# Single changes in a nanobody against a YraN family protein

The target is a YraN family protein: MVSRLRYFVGYFGELLVSIYLKLKFYNVIKRRFRCKLGEIDLIVSKKRELIFIEVKTSLFGKEVPISHFQCQSIINSSKYFLSKNLDFLDYSVRYDLCFLSLRRRPIYIKNAWIEQW

The starting nanobody, numbered sequentially along its chain: EVQLVESGGGLVQPGGSLRLSCAASGFTVEDEILSWVRQAPGKGLEWIGRILAYGFIAYNPSLKSLVTISRDNSKNTLYLQMNSLRAEDTATYYCAKTDPGIVENSQPLAGLDYWGQGTTVTVSS

In silico complex, binder last:
Amino acid sequence: MVSRLRYFVGYFGELLVSIYLKLKFYNVIKRRFRCKLGEIDLIVSKKRELIFIEVKTSLFGKEVPISHFQCQSIINSSKYFLSKNLDFLDYSVRYDLCFLSLRRRPIYIKNAWIEQW
Amino acid sequence: EVQLVESGGGLVQPGGSLRLSCAASGFTVEDEILSWVRQAPGKGLEWIGRILAYGFIAYNPSLKSLVTISRDNSKNTLYLQMNSLRAEDTATYYCAKTDPGIVENSQPLAGLDYWGQGTTVTVSS
């Protein structure tokens, strides 16, 4: 029962983020992109910016860390995506992270893994 | 009233360690976005890192190996552990609270609405 609920919450969490971004005039390029290097939950674009988004969902507000390995997997998958979608090669690239929970307010982090500053 | 009070600063030898505390009142640290920021004498502000309600911690990459951010929700307190301290770590250290919802890591000093008074760390032999 709880595992089925978590499955549906995860599925609808990603859908809700895509709808939110569509309402903010982002173009949703791909959902659930998968390649041999990893997976990317959501790929969107706006104003020549290509944005790779990880969506973390939790039913009860538990901490949901993102590992260094997962960040690198998303970066590698994004490079693979770009190698197959050449129209985006001159776009700026950004990695975002979104936390959704039934118990806590959503948090959206732009440029969630940035190496400079 | 939102208040942030830093403590734990002082004189420390090079190579030493220090843990700073930020006692919060007027809000629950577990529910908010909190940052550590420092300012060396005569320099600009340097963002150290941030902790979020979901336990996500982001660090300034240049400082990531030297610092650890944590919190104790039962004491409503944020911590900054600093190790292998060097003279360049001499600074006033602040904790600050960010408005919730959307965080922009490329401008990590933006949206820091509430600041503590700071605690001074001096690394000197």

Every structure and effect described here comes from computer prediction, not measurement.

## Step 1: P108A

Q: Would P108A, in CDR3, leave the nanobody binding any differently from the starting design?

A: Yes, far more weakly, according to the prediction. Binder P108 has no consistent contact with the target, yet the alanine variant cannot be placed reliably. Contacts do not explain this, though the rigid proline may hold the loop in shape. The starting design remains the incumbent, the best so far.

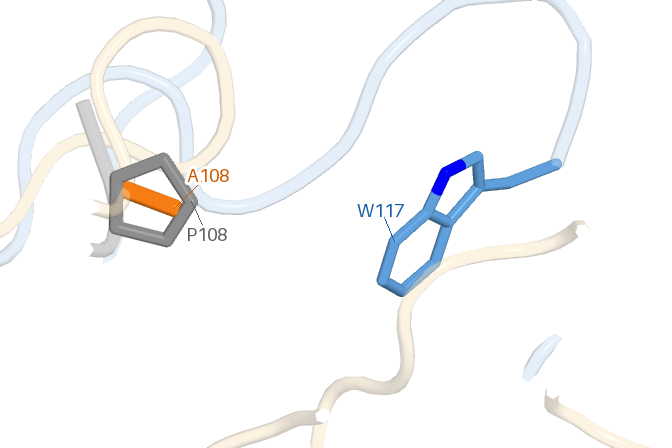
P108A is shown with target W117, with the old side chain gray, the new one orange and target residues blue. These views use one predicted model apiece and draw its polar contacts as dashes; some don't hold up in repeat predictions, and the text doesn't count them.

## Step 2: E104D

Q: Is the effect of E104D, in CDR3, on affinity positive, negative, or null?

A: Positive, as modelled. Like the glutamate, the aspartate rests against target K110 and hydrogen-bonds to target N111. Elsewhere, binder E30 and Y54 lose hydrogen bonds to target R104 and R105, respectively. The contacts show no obvious gain, but a shorter acid may reach the same partners at less cost in flexibility. E104D joins the incumbent.

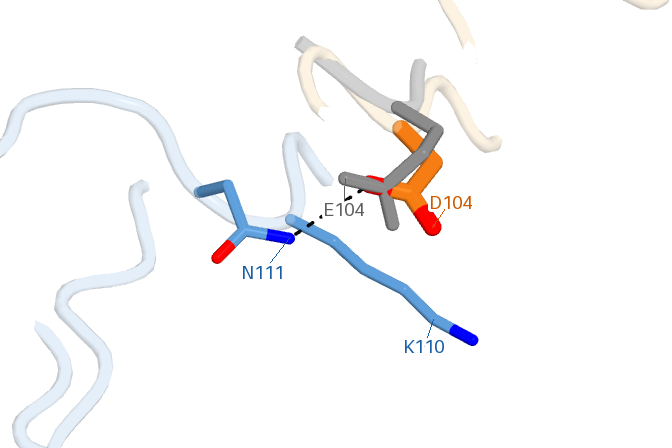
E104D is shown with target K110 and N111.

## Step 3: V103E

Q: Does the CDR3 variant V103E enhance binding?

A: No, it reduces predicted binding. Binder V103 forms backbone-to-backbone hydrogen bonds with target Y108 and K110, whereas the variant finds no convincing binding position. Valine favors an extended backbone, so it probably suits this strand pairing better than glutamate does. Valine stays.

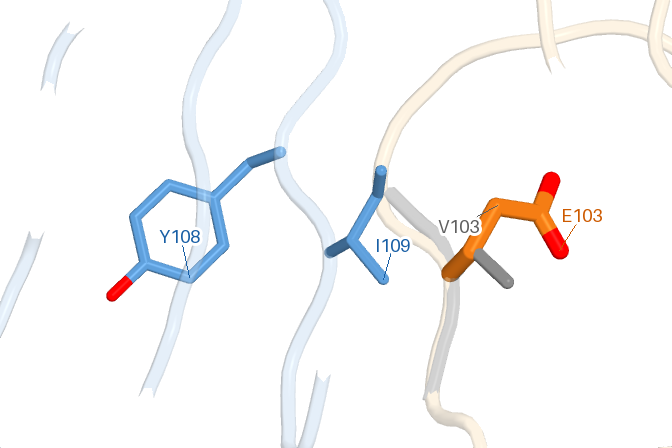
V103E appears with target Y108 and I109.

## Step 4: N105Q

Q: Does N105Q, in CDR3, make the complex less stable?

A: No, computed stability is about the same. Glutamine keeps the backbone pairing with target K110 and the packing against N111. It loses the hydrogen bond to the target's N111 backbone and trades contact with W117 for I109. New hydrogen bonds from binder A53 and Y54 may compensate. The change is not kept.

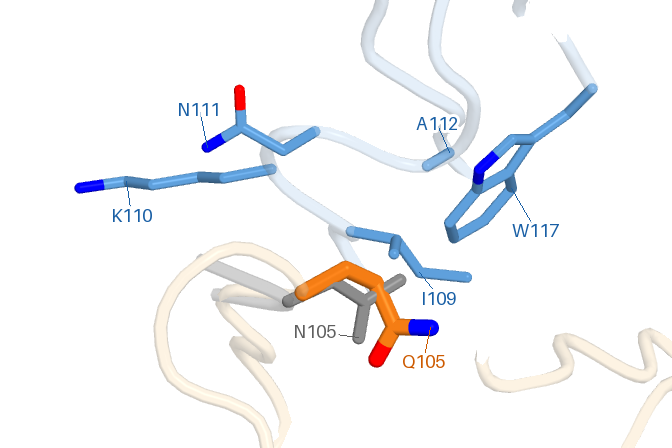
N105Q is drawn with target I109, K110, N111, A112 and W117.

## Step 5: L52W

Q: What happens to affinity when L52W is introduced into CDR2?

A: Predicted affinity falls. Binder L52 makes a hydrophobic contact with target I109, and with tryptophan the arrangement of the complex becomes uncertain. The double ring may be too bulky here. The incumbent keeps leucine.

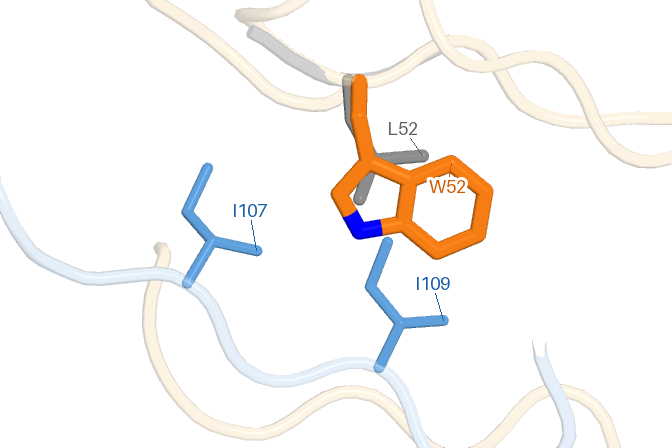
L52W is shown with target I107 and I109.

## Step 6: Y59S

Q: Would Y59S, in CDR2, leave the nanobody binding any differently from the incumbent?

A: No, essentially no differently in the model. The tyrosine only grazes target W117, and serine makes no lasting contact. Binder N105 also parts from W117, suggesting that this target ring contributes little. The change is set aside.

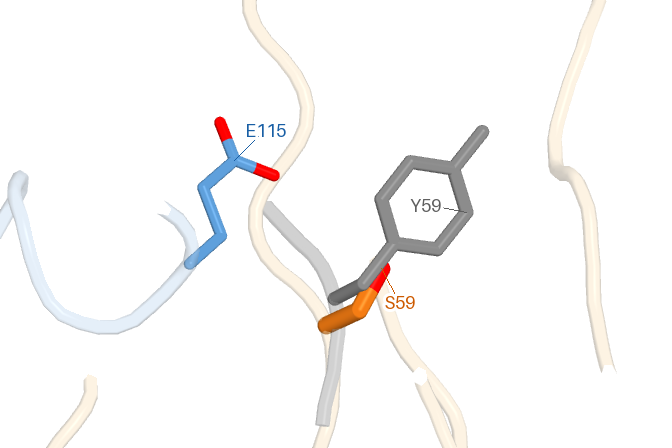
Y59S appears with target E115.

## Step 7: Y54H

Q: Is the effect of Y54H, in CDR2, on affinity positive, negative, or null?

A: Null, by prediction. The tyrosine lies against target F99, S101 and R104. Histidine keeps the F99 contact and hydrogen-bonds to R104, which may offset its reduced packing. The incumbent is unchanged.

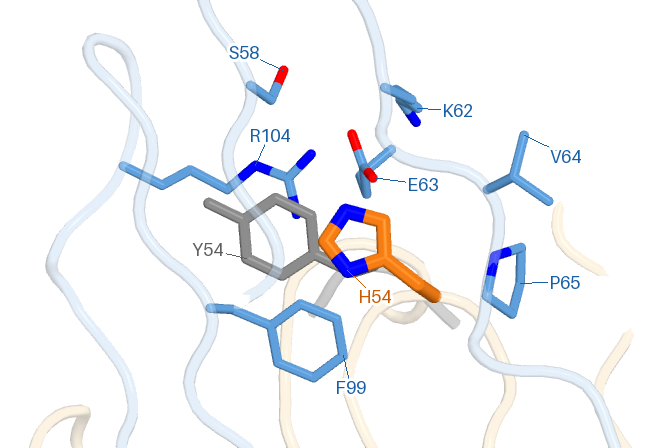
Y54H is drawn with target residues including S58, F99 and R104.

## Step 8: D104W

Q: Does the CDR3 variant D104W enhance binding?

A: No, it sharply reduces predicted binding. Binder D104 touches target K110 and hydrogen-bonds to target N111, while tryptophan yields no dependable complex. Both acids are accommodated here, so this polar spot probably disfavors a large, uncharged ring. Aspartate stays.

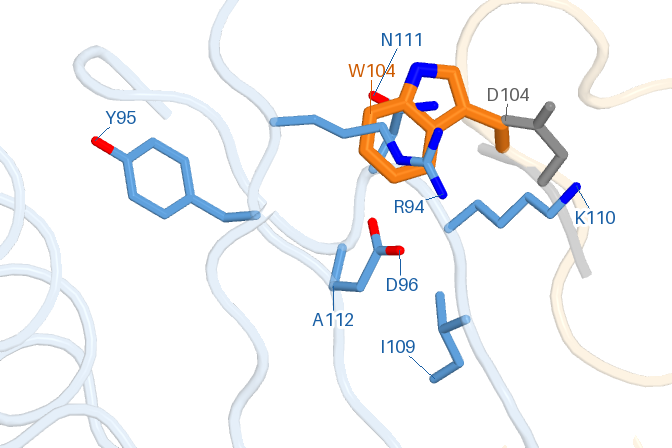
D104W is overlaid on the earlier design's pose, with target residues including D96, K110 and N111.

## Step 9: L52R

Q: Does L52R, in CDR2, make the association less stable?

A: Yes, it is expected to become less stable. Leucine sits against target I109, but the arginine variant has no clear placement. A long, charged side chain likely suits this nonpolar patch poorly. Together with L52W, this suggests a preference for a hydrophobic residue of moderate size. The change is dropped.

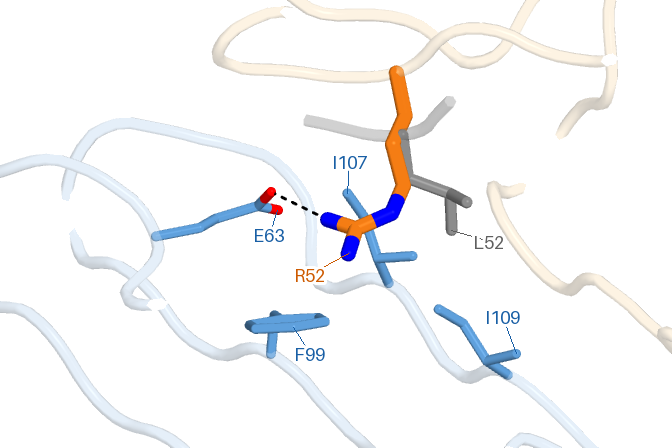
L52R is shown with target E63, F99, I107 and I109.

## Step 10: I102D

Q: What happens to affinity when I102D is introduced into CDR3?

A: Modelled affinity holds steady. Isoleucine only brushes target Y20, Y108 and K110, and aspartate hydrogen-bonds to Y20. That bond may do no more than repay the cost of drawing a charge away from water. Isoleucine is retained.

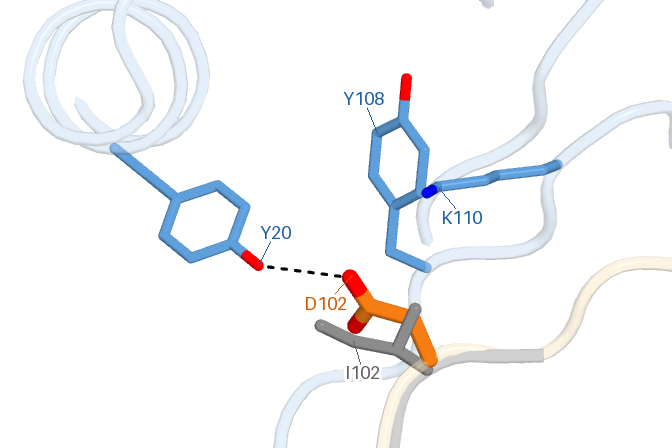
I102D appears with target Y20, Y108 and K110.

## Step 11: P100D

Q: Would P100D, in CDR3, make the nanobody bind any differently?

A: Yes, more strongly, in the prediction. The proline has no persistent target contact, while aspartate just reaches target R105. Binder N105 loses its contact with target W117. So light a touch hardly explains the gain, but attraction to the arginine or a freer loop backbone could contribute. The incumbent becomes P100D/E104D.

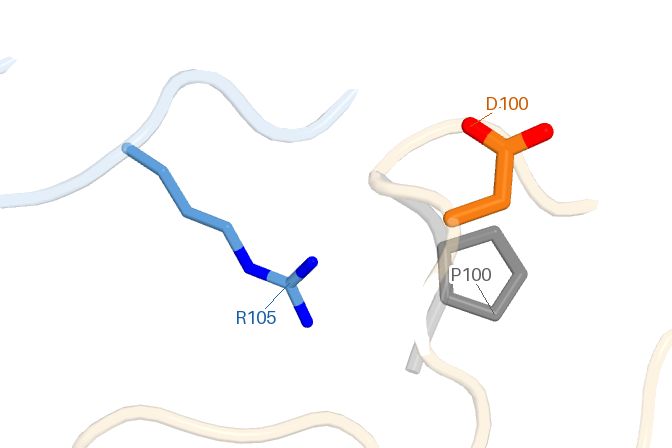
P100D is drawn with target R105.

## Step 12: D31N

Q: Is the effect of D31N, in CDR1, on affinity positive, negative, or null?

A: Null, as computed. A salt bridge to target R104 becomes a hydrogen bond, and binder Y54 picks up contact with target G61. A neutral polar side chain seems sufficient here. The change is not carried forward.

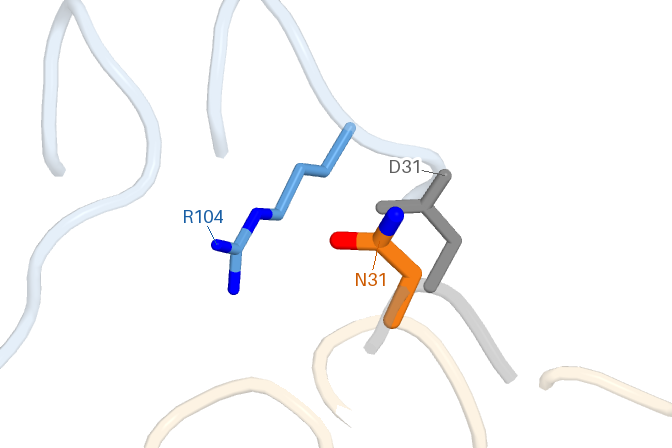
D31N is shown with target R104.

## Step 13: I33P

Q: Does the CDR1 variant I33P enhance binding?

A: No, it reduces modelled binding. Both residues touch target I107, but with proline, binder F56 loses its packing against target L97 and I109. Binder K97 also comes close to the like-charged target R105, while binder Y54 gains contact with target E63. Proline may distort the backbone and shift the wider interface. Isoleucine stays.

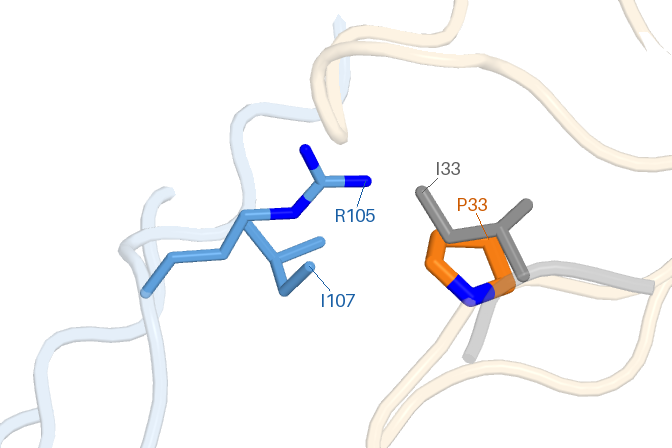
I33P appears with target R105 and I107.

## Step 14: S106G

Q: Does S106G, in CDR3, make the complex less stable?

A: No, predicted stability is much the same. Serine touches and hydrogen-bonds to target N111, whereas glycine only skims target K110, N111 and I114. The hydroxyl appears dispensable, perhaps because binder D104 and N105 also engage N111. The incumbent stands.

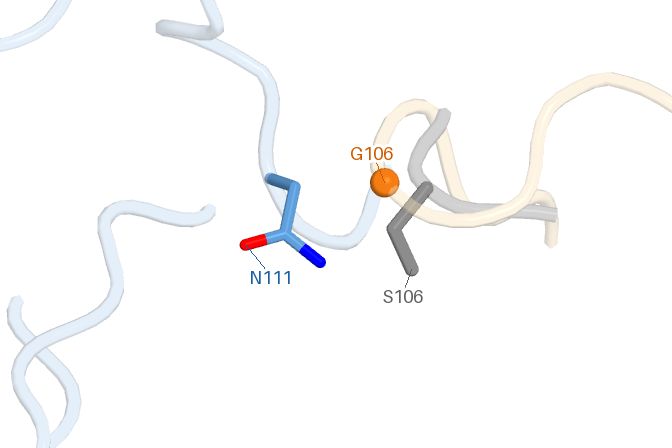
S106G is drawn with target N111.

## Step 15: Y54W

Q: What happens to affinity when Y54W is introduced into CDR2?

A: Computed affinity holds steady. Tryptophan preserves the packing against target F99, S101, R104 and I107 and adds L100, but lacks tyrosine's hydrogen bond to the target's R105 backbone. With Y54H, this suggests that rings of different sizes serve about equally well. Tyrosine is retained.

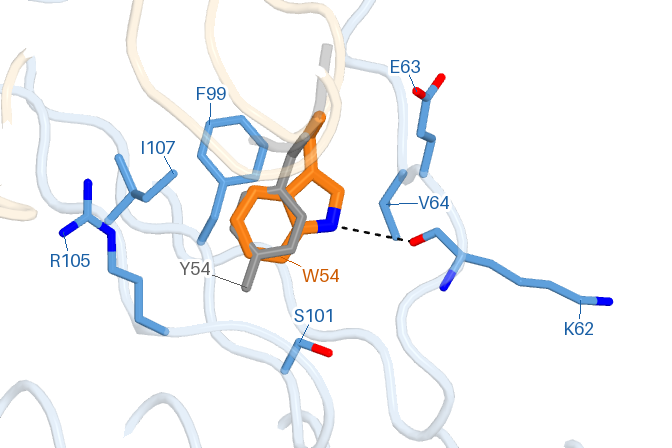
Y54W is shown with target residues including F99, S101, R105 and I107.

## Step 16: F56Y

Q: Would F56Y, in CDR2, leave the nanobody binding any differently from the incumbent?

A: Yes, it is predicted to bind far more strongly. Phenylalanine nestles against target I66, L97, F99 and I109. Tyrosine gives up I66, keeps the others, and both touches target A112 and hydrogen-bonds to its backbone. Binder L52, A53 and Y54 gain contacts with target F99, R104 and S58, respectively. The hydroxyl plausibly anchors the ring and helps the whole loop settle. F56Y joins the incumbent.

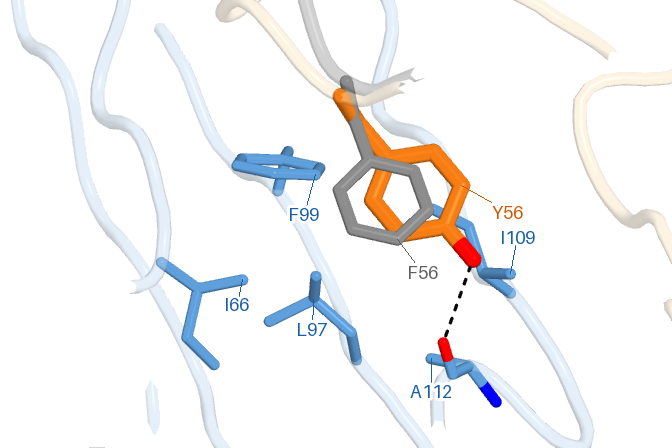
F56Y appears with target I66, L97, F99, I109 and A112.

## F56Y/P100D/E104D

The best design of the series carries F56Y/P100D/E104D and is predicted to bind far better than the start.

Its sequence: EVQLVESGGGLVQPGGSLRLSCAASGFTVEDEILSWVRQAPGKGLEWIGRILAYGYIAYNPSLKSLVTISRDNSKNTLYLQMNSLRAEDTATYYCAKTDDGIVDNSQPLAGLDYWGQGTTVTVSS

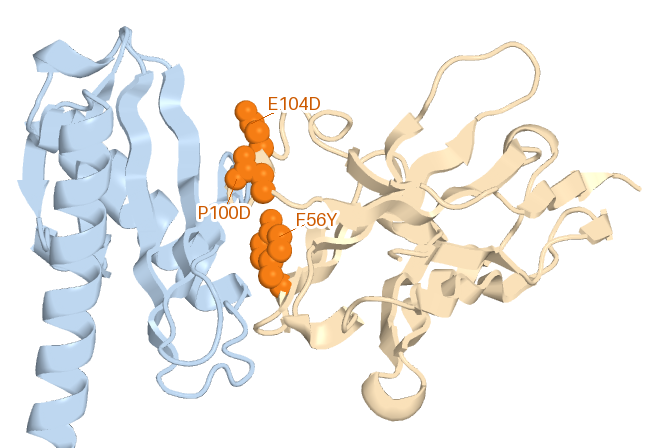
The whole final complex shows the target in pale blue, the binder in pale orange and the F56Y/P100D/E104D side chains as orange spheres.

## What this target wants from a binder

The predictions favor a CDR2 that covers the target's hydrophobic L97, F99, I107 and I109. At binder position 56 they prefer tyrosine, which combines ring packing with a hydrogen bond to the target backbone. Position 52 does best with leucine, while 54 accepts tyrosine, histidine or tryptophan.

In CDR3, they favor backbone pairing of binder G101, V103 and N105 with target Y108 and K110, and a short acid at binder position 104. Acids also face the target's arginines: binder E30 and D31 pair with R104, E32 pairs with R105, and aspartate is preferred to proline at binder position 100. The alternatives tried at binder positions 31, 59, 102, 105 and 106 make little difference.

The predictions argue against tryptophan or arginine at binder position 52, glutamate at 103, tryptophan at 104 and proline at 33. They also favor keeping binder P108, which appears to matter even without a steady contact with the target.